Nanobody variants against the thiamine biosynthesis protein ThiS

The target was the thiamine biosynthesis protein ThiS from Verrucomicrobiota.

Target sequence: MTITLNGAKREFPGTLTLPDLLEAVGLGGKPVVVEHNQTALLPREIATTVVKDSDVIEIVQITAGG

Starting nanobody, numbered sequentially rather than by an antibody scheme: QVQLQESGGGLVQPGGSLRLSCAASGFTVSKNIMSWVRQAPEKGLEWVSTIFGRGGSTYYKDSVKGRFTVSRDNAKNTLYLQMNSLKPEDAAQYYCARLTQFTYPDVLRDIDLRGQGTQVTVSS

None of these binders was made or assayed, so all structures and binding effects are computed predictions.

The first variant, p.Phe102Tyr in the nanobody's CDR3, left predicted binding about the same. Either ring rested against the target's Phe12, Pro13 and Ala24, while the residue's backbone hydrogen-bonded to target Arg10 and Ala24. The added hydroxyl found no new partner, and the starting design remained the current lead.

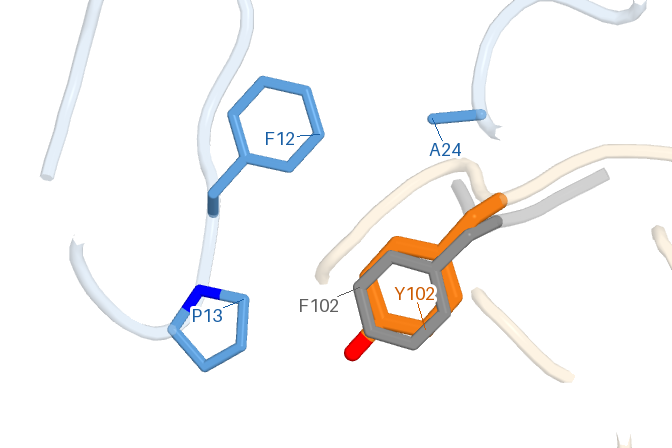
The p.Phe102Tyr change, with the old side chain in gray, the new one in orange, and target Phe12, Pro13 and Ala24 in blue. The close-ups each come from a single predicted structure, whose polar contacts are dashed; some don't hold up in repeat predictions, and the text doesn't count them.

In CDR2, p.Gly53Tyr made little difference to predicted binding. Glycine had used its backbone to hydrogen-bond to Glu23, in the target's helix. Tyrosine preserved that bond and also leaned against the glutamate. There was apparently room for a ring but little reward for it, and glycine was kept.

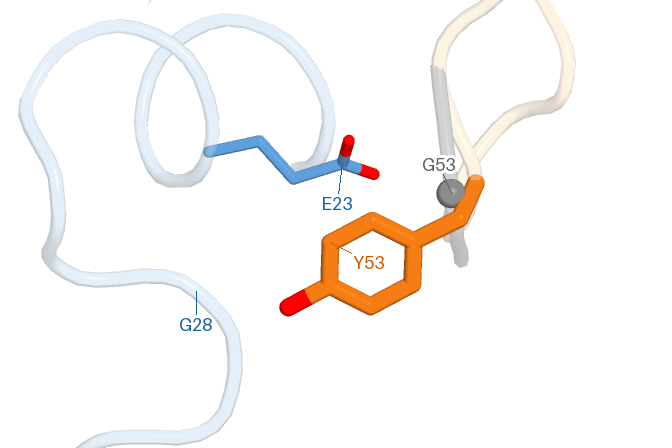
The p.Gly53Tyr change beside target Glu23 and Gly28.

Predicted binding held steady with p.Ser57Met, also in CDR2. Serine had hydrogen-bonded to the target's Asp20 through both its backbone and its hydroxyl, whereas methionine simply lay against that residue. Contact from the longer side chain may have offset the lost bonds. The change was not carried forward.

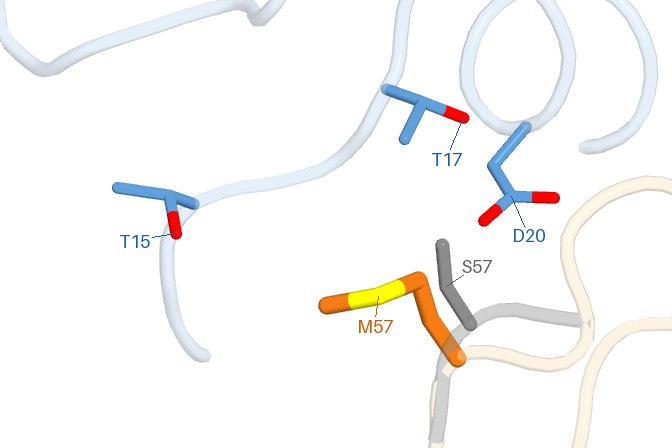
The p.Ser57Met change with target Thr15, Thr17 and Asp20.

The CDR1 change p.Ile33Lys gave predicted binding similar to that of the current lead. Lysine touched target Glu23, as isoleucine had, and added a hydrogen bond to its backbone, though the opposite charges formed no salt bridge. Elsewhere, the nanobody's Tyr59 traded a hydrogen bond to the backbone of target Thr15 for one to Asp20. Isoleucine stayed.

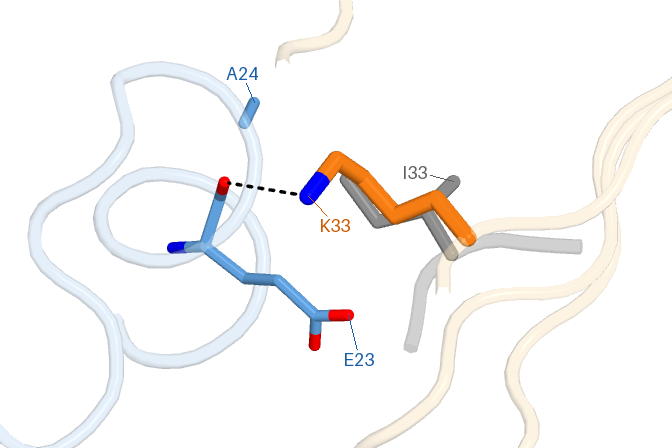
The p.Ile33Lys change near target Glu23 and Ala24.

At the same position, p.Ile33Val left predicted binding essentially unchanged. Valine, a carbon smaller than isoleucine, still reached the target's Glu23. Together with the lysine result, this suggested that the contact could be made by quite different side chains. The current lead stayed as it was.

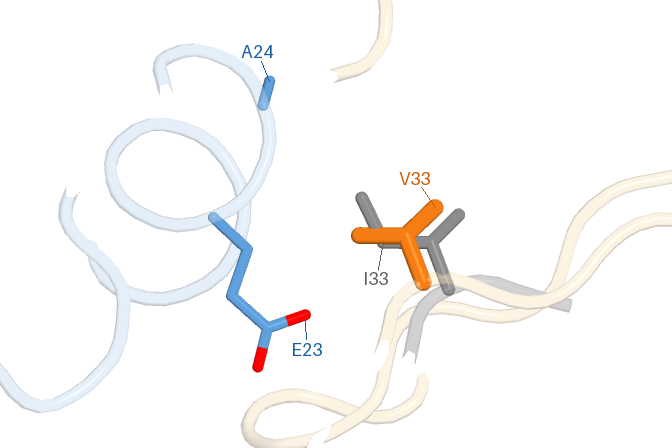
The p.Ile33Val change near target Glu23 and Ala24.

With p.Tyr104Trp in CDR3, predicted binding was comparable to that of the current lead. Tyrosine had lain along the target's Glu11, Phe12 and Pro13, where a strand runs into a loop, and tryptophan covered the same stretch. One flat aromatic surface seemed able to stand in for another, so the tyrosine hydroxyl was probably dispensable. Tyrosine was retained.

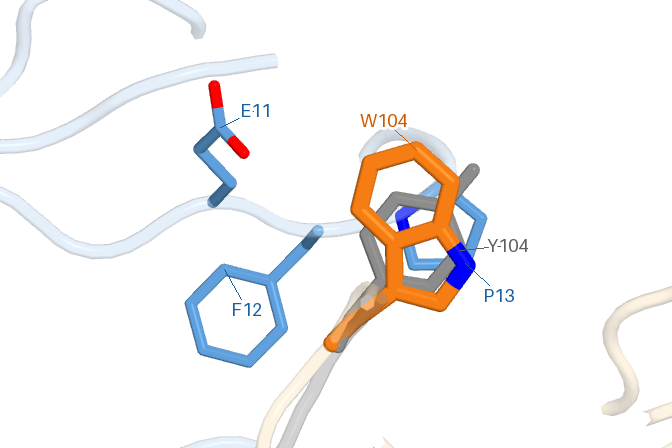
The p.Tyr104Trp change alongside target Glu11, Phe12 and Pro13.

The CDR2 change p.Phe52Val made predicted binding weaker and was dropped. Phenylalanine had spanned Asp20, Glu23 and Ala24 on the target's helix, but valine reached only Glu23. The losses spread through the nanobody: Ile33 lost touch with target Glu23, Gly53 lost its backbone hydrogen bond to that residue, and Phe102 came away from target Phe12. The large ring probably helped seat the surrounding loops as well as covering the helix.

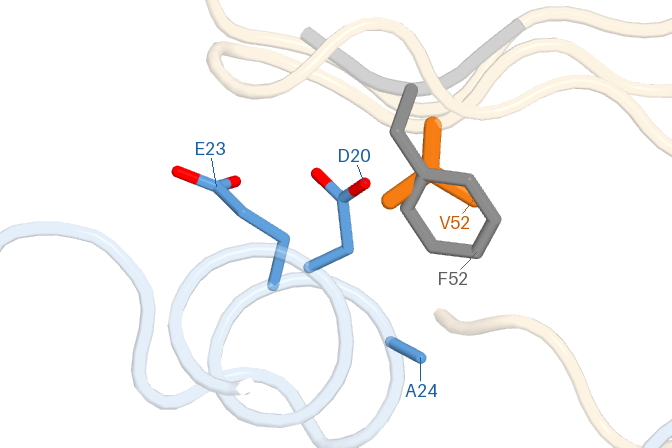
The p.Phe52Val change with target Asp20, Glu23 and Ala24.

Predicted binding was weaker with p.Tyr104Ile, which was set aside. This variant could not be placed reliably on the target, so there were no new contacts to compare with those of tyrosine. A compact, branched side chain may have been a poor substitute for a broad ring along target Glu11, Phe12 and Pro13.

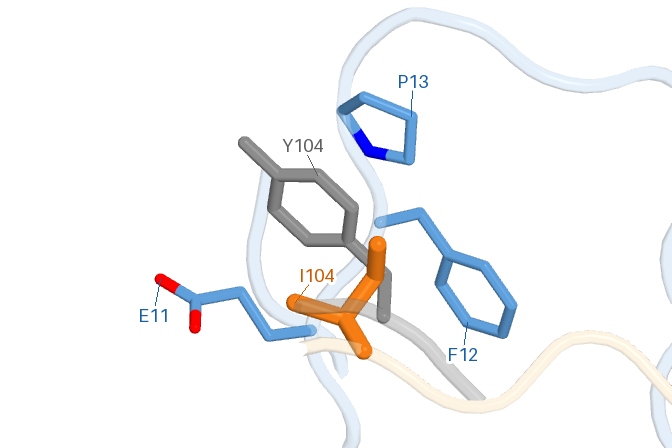
The p.Tyr104Ile change with target Glu11, Phe12 and Pro13.

Next door in CDR3, p.Pro105Arg had no appreciable effect on predicted binding. Proline had only grazed the target's Glu11, while arginine lay against it and formed a salt bridge. The nanobody's Tyr59 again switched its hydrogen bond from target Thr15 to Asp20. Surface salt bridges often repay little more than the cost of shedding water and fixing a flexible side chain, which may have been the case here. Proline was kept.

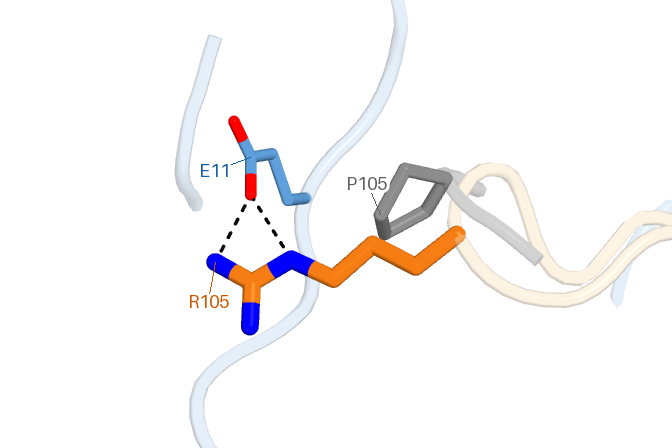
The p.Pro105Arg change next to target Glu11.

The p.Phe52Thr variant showed weaker predicted binding than the current lead and was not adopted. Threonine offered a hydrogen bond to target Asp20 but gave up the ring's broad contact with Asp20, Glu23 and Ala24. As with valine, the nanobody's Phe102 lost contact with target Phe12. Since a polar and a nonpolar side chain of similar shape both fell short, the missing ring was the likely cause.

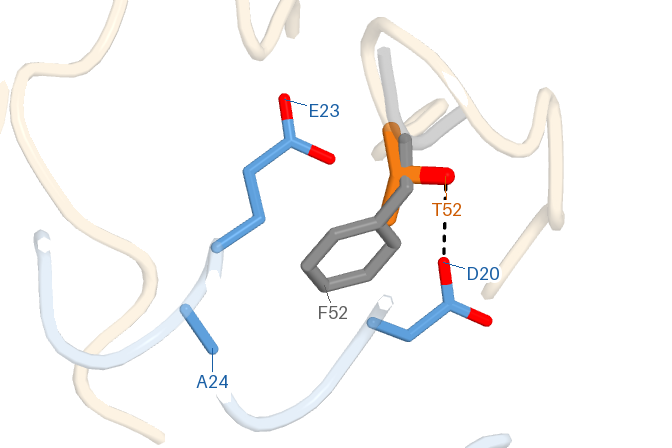
The p.Phe52Thr change with target Asp20, Glu23 and Ala24.

Back in CDR3, p.Tyr104Lys weakened predicted binding, so tyrosine stayed. Lysine still touched target Glu11, Phe12 and Pro13, and its backbone gained a hydrogen bond to that of Glu11. The nanobody's Phe52 and Phe102 now reached target Leu16, but Phe102 lost its bond to target Arg10. Nanobody Tyr59 left target Pro13 and moved its hydrogen bond from Thr15 to Asp20. These mixed shifts did not explain the result by themselves, though a flexible, charged chain plausibly fitted this surface less well than a ring.

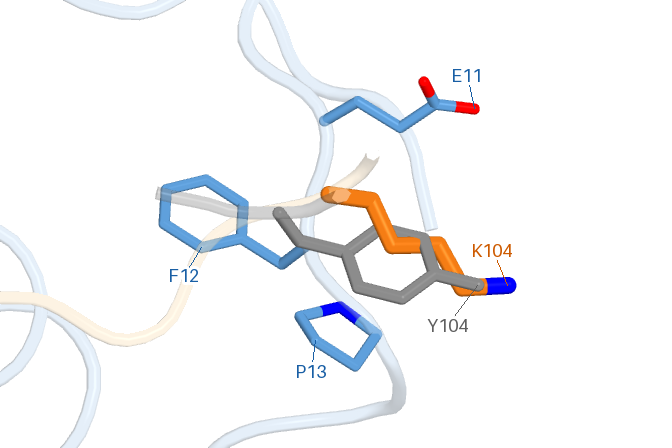
The p.Tyr104Lys change alongside target Glu11, Phe12 and Pro13.

The change p.Tyr104Met led to weaker predicted binding and was discarded. Methionine kept tyrosine's contacts with target Glu11 and Pro13 but missed Phe12. Set beside the isoleucine and tryptophan results, this suggested that hydrophobicity alone was not enough and that the position preferred an aromatic face.

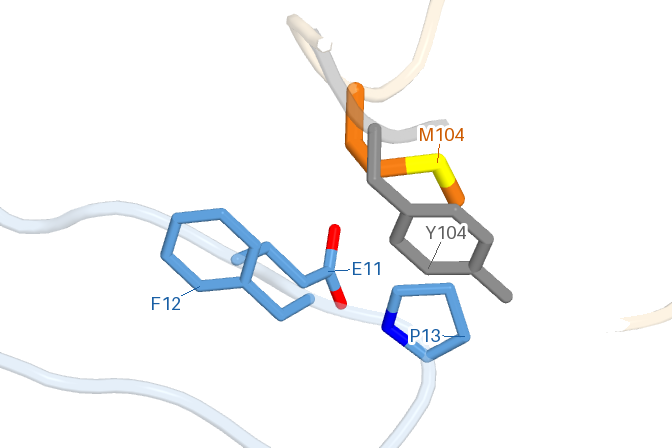
The p.Tyr104Met change alongside target Glu11, Phe12 and Pro13.

With p.Gln101Ile in CDR3, predicted binding became stronger. Glutamine had rested against the target's Val25, whereas isoleucine settled against neighboring Ala24. Both are nonpolar residues at the end of the helix, so a hydrocarbon side chain probably suited the patch better than an amide with no hydrogen-bond partner on the target. This variant became the current lead, and Ile101 was carried forward.

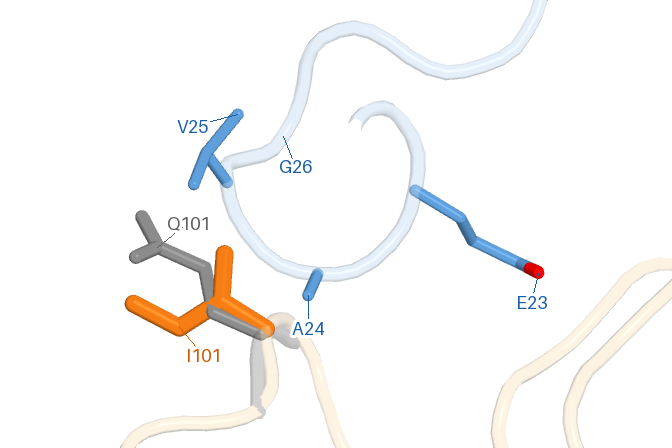
The p.Gln101Ile change with target Glu23, Ala24, Val25 and Gly26.

On that background, the CDR2 change p.Arg54Ala left predicted binding about the same. In the current lead, arginine only brushed target Glu23. Alanine made a backbone hydrogen bond to it and touched target Pro19. The backbones of nanobody Gly55 and Ser57 gained bonds to target Asp20, and Tyr59 reached target Gly14, while the framework residue Trp47 lost contact with target Pro13. The added contacts brought no clear benefit, and the change was not kept.

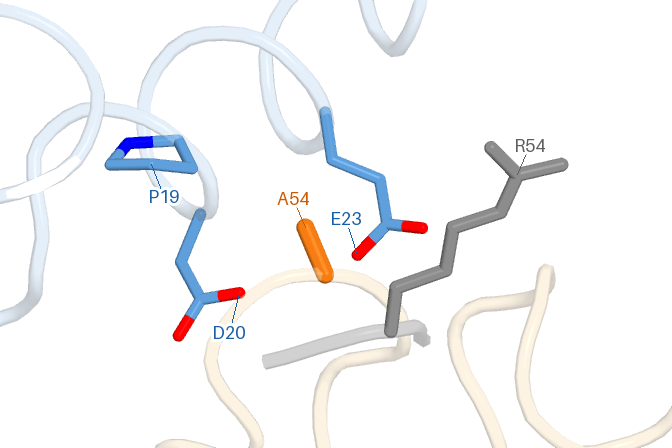
The p.Arg54Ala change near target Pro19, Asp20 and Glu23.

Repeating p.Phe52Val with Ile101 in place made predicted binding far weaker. Phenylalanine had still covered target Asp20, Glu23 and Ala24, and the valine variant gave no trustworthy model of the complex. Its contacts were therefore unknown, but the result agreed with the earlier signs that the helix favored a large side chain here. Phe52 stayed in the nanobody.

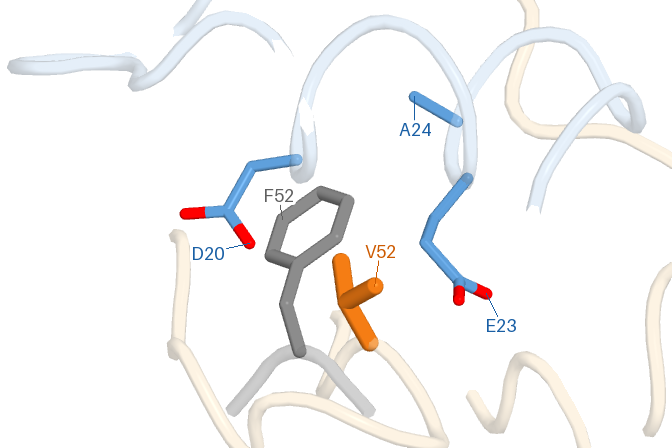
The p.Phe52Val change beside target Asp20, Glu23 and Ala24.

For p.Tyr104Arg, predicted binding was much weaker than for the current lead, and the change was rejected. No dependable bound arrangement emerged to show what became of tyrosine's contacts with target Glu11, Phe12 and Pro13. Although arginine ends in a flat, positive group and the target's Glu11 was nearby, it apparently could not replace an aromatic ring.

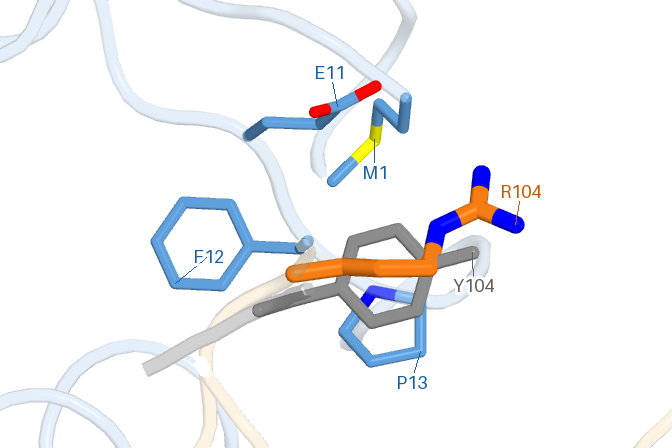
The p.Tyr104Arg change with target Met1, Glu11, Phe12 and Pro13.

Predicted binding hardly moved with p.Gly55Tyr in CDR2. Glycine had made only glancing contact with target Asp20 in the current lead, and tyrosine rested on target Pro19 instead. Aromatic rings often pair well with proline, but any gain may have been offset by losing glycine's backbone freedom. Glycine was retained.

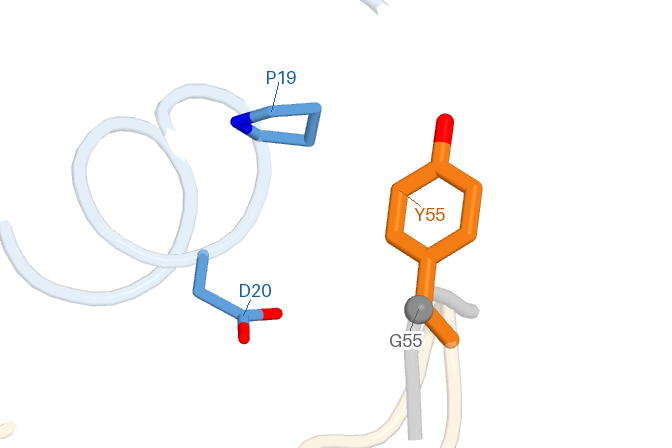
The p.Gly55Tyr change next to target Pro19 and Asp20.

The p.Ser57Thr variant had stronger predicted binding and became the current lead. Like serine, threonine hydrogen-bonded to target Asp20 through its hydroxyl. It also bonded to that residue through its backbone, bonded to the backbone of target Thr17, and nestled against Leu16 and Asp20. The backbones of nanobody Gly55 and Gly56 gained bonds to target Asp20 as well. Nanobody Tyr59 gained a bond to the backbone of target Gly14 but left Leu16, and nanobody Trp47 parted from target Pro13. Threonine's methyl group may have added nonpolar contact and steadied the loop without sacrificing the hydroxyl, a combination methionine could not offer.

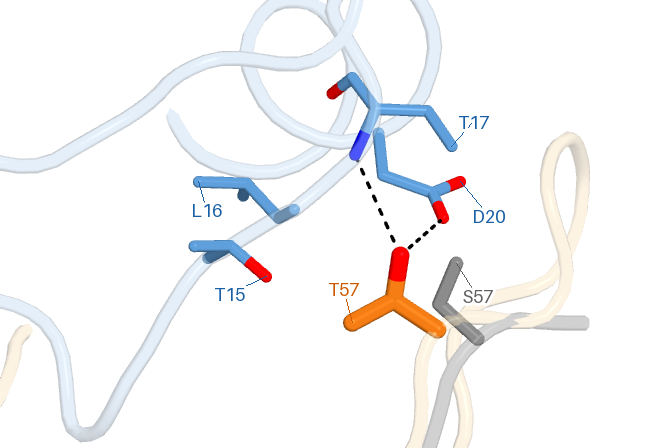
The p.Ser57Thr change with target Thr15, Leu16, Thr17 and Asp20.

Made alongside Thr57 and Ile101, p.Arg54Ala strengthened predicted binding and was kept. Here arginine had touched target Gly28 and made a backbone hydrogen bond to Glu23. Alanine gave up the Gly28 contact but held that bond, added another from its backbone to target Asp20, and sat against Pro19 and Glu23. A small side chain may have let the loop fit more closely to the helix. The same change had been neutral when the nanobody carried Ser57, so its benefit appeared to depend on Thr57.

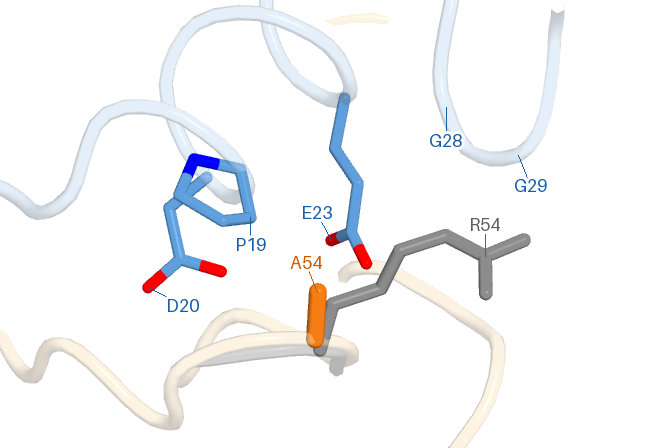
The p.Arg54Ala change with target Pro19, Asp20, Glu23, Gly28 and Gly29.

The best design overall combined p.Arg54Ala, p.Ser57Thr and p.Gln101Ile. Its predicted binding was far stronger than that of the starting nanobody, and its interface was modelled with confidence.

Final sequence: QVQLQESGGGLVQPGGSLRLSCAASGFTVSKNIMSWVRQAPEKGLEWVSTIFGAGGTTYYKDSVKGRFTVSRDNAKNTLYLQMNSLKPEDAAQYYCARLTIFTYPDVLRDIDLRGQGTQVTVSS

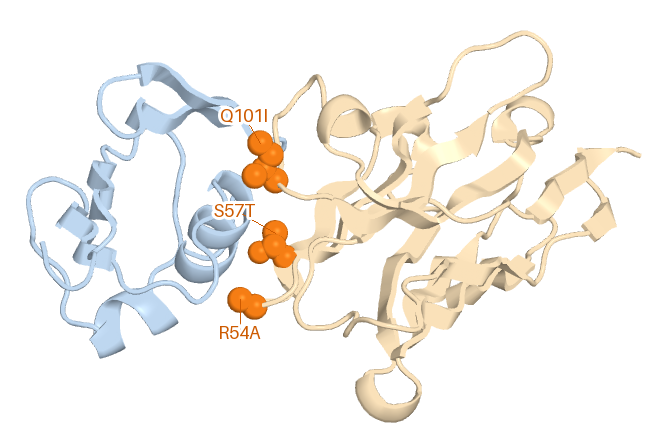
The final complex, with the target in pale blue, the nanobody in pale orange, and the side chains that differ from the start as orange spheres.

Taken together, the predictions favored a binder with aromatic side chains at positions 52 and 104. Phe52 covered the target's helix, and either tyrosine or tryptophan at 104 lay along target Glu11 to Pro13. Position 102 bridged the target's strand and helix about equally well with phenylalanine or tyrosine, and nonpolar Ile101 was preferred to glutamine beside target Ala24 and Val25. The binder's Tyr59 lined the target loop from Pro13 to Thr15, although it was never varied.

Around the target's acidic Asp20 and Glu23, the predictions favored a CDR2 loop that hydrogen-bonded through its backbone, with a small alanine at 54 accompanied by threonine at 57. Positive charge at 33 or 105 and tyrosine at 53 or 55 were tolerated but earned nothing. The changes to avoid, by these predictions, were shrinking Phe52 to valine or threonine and replacing the ring at 104 with an aliphatic or positively charged side chain.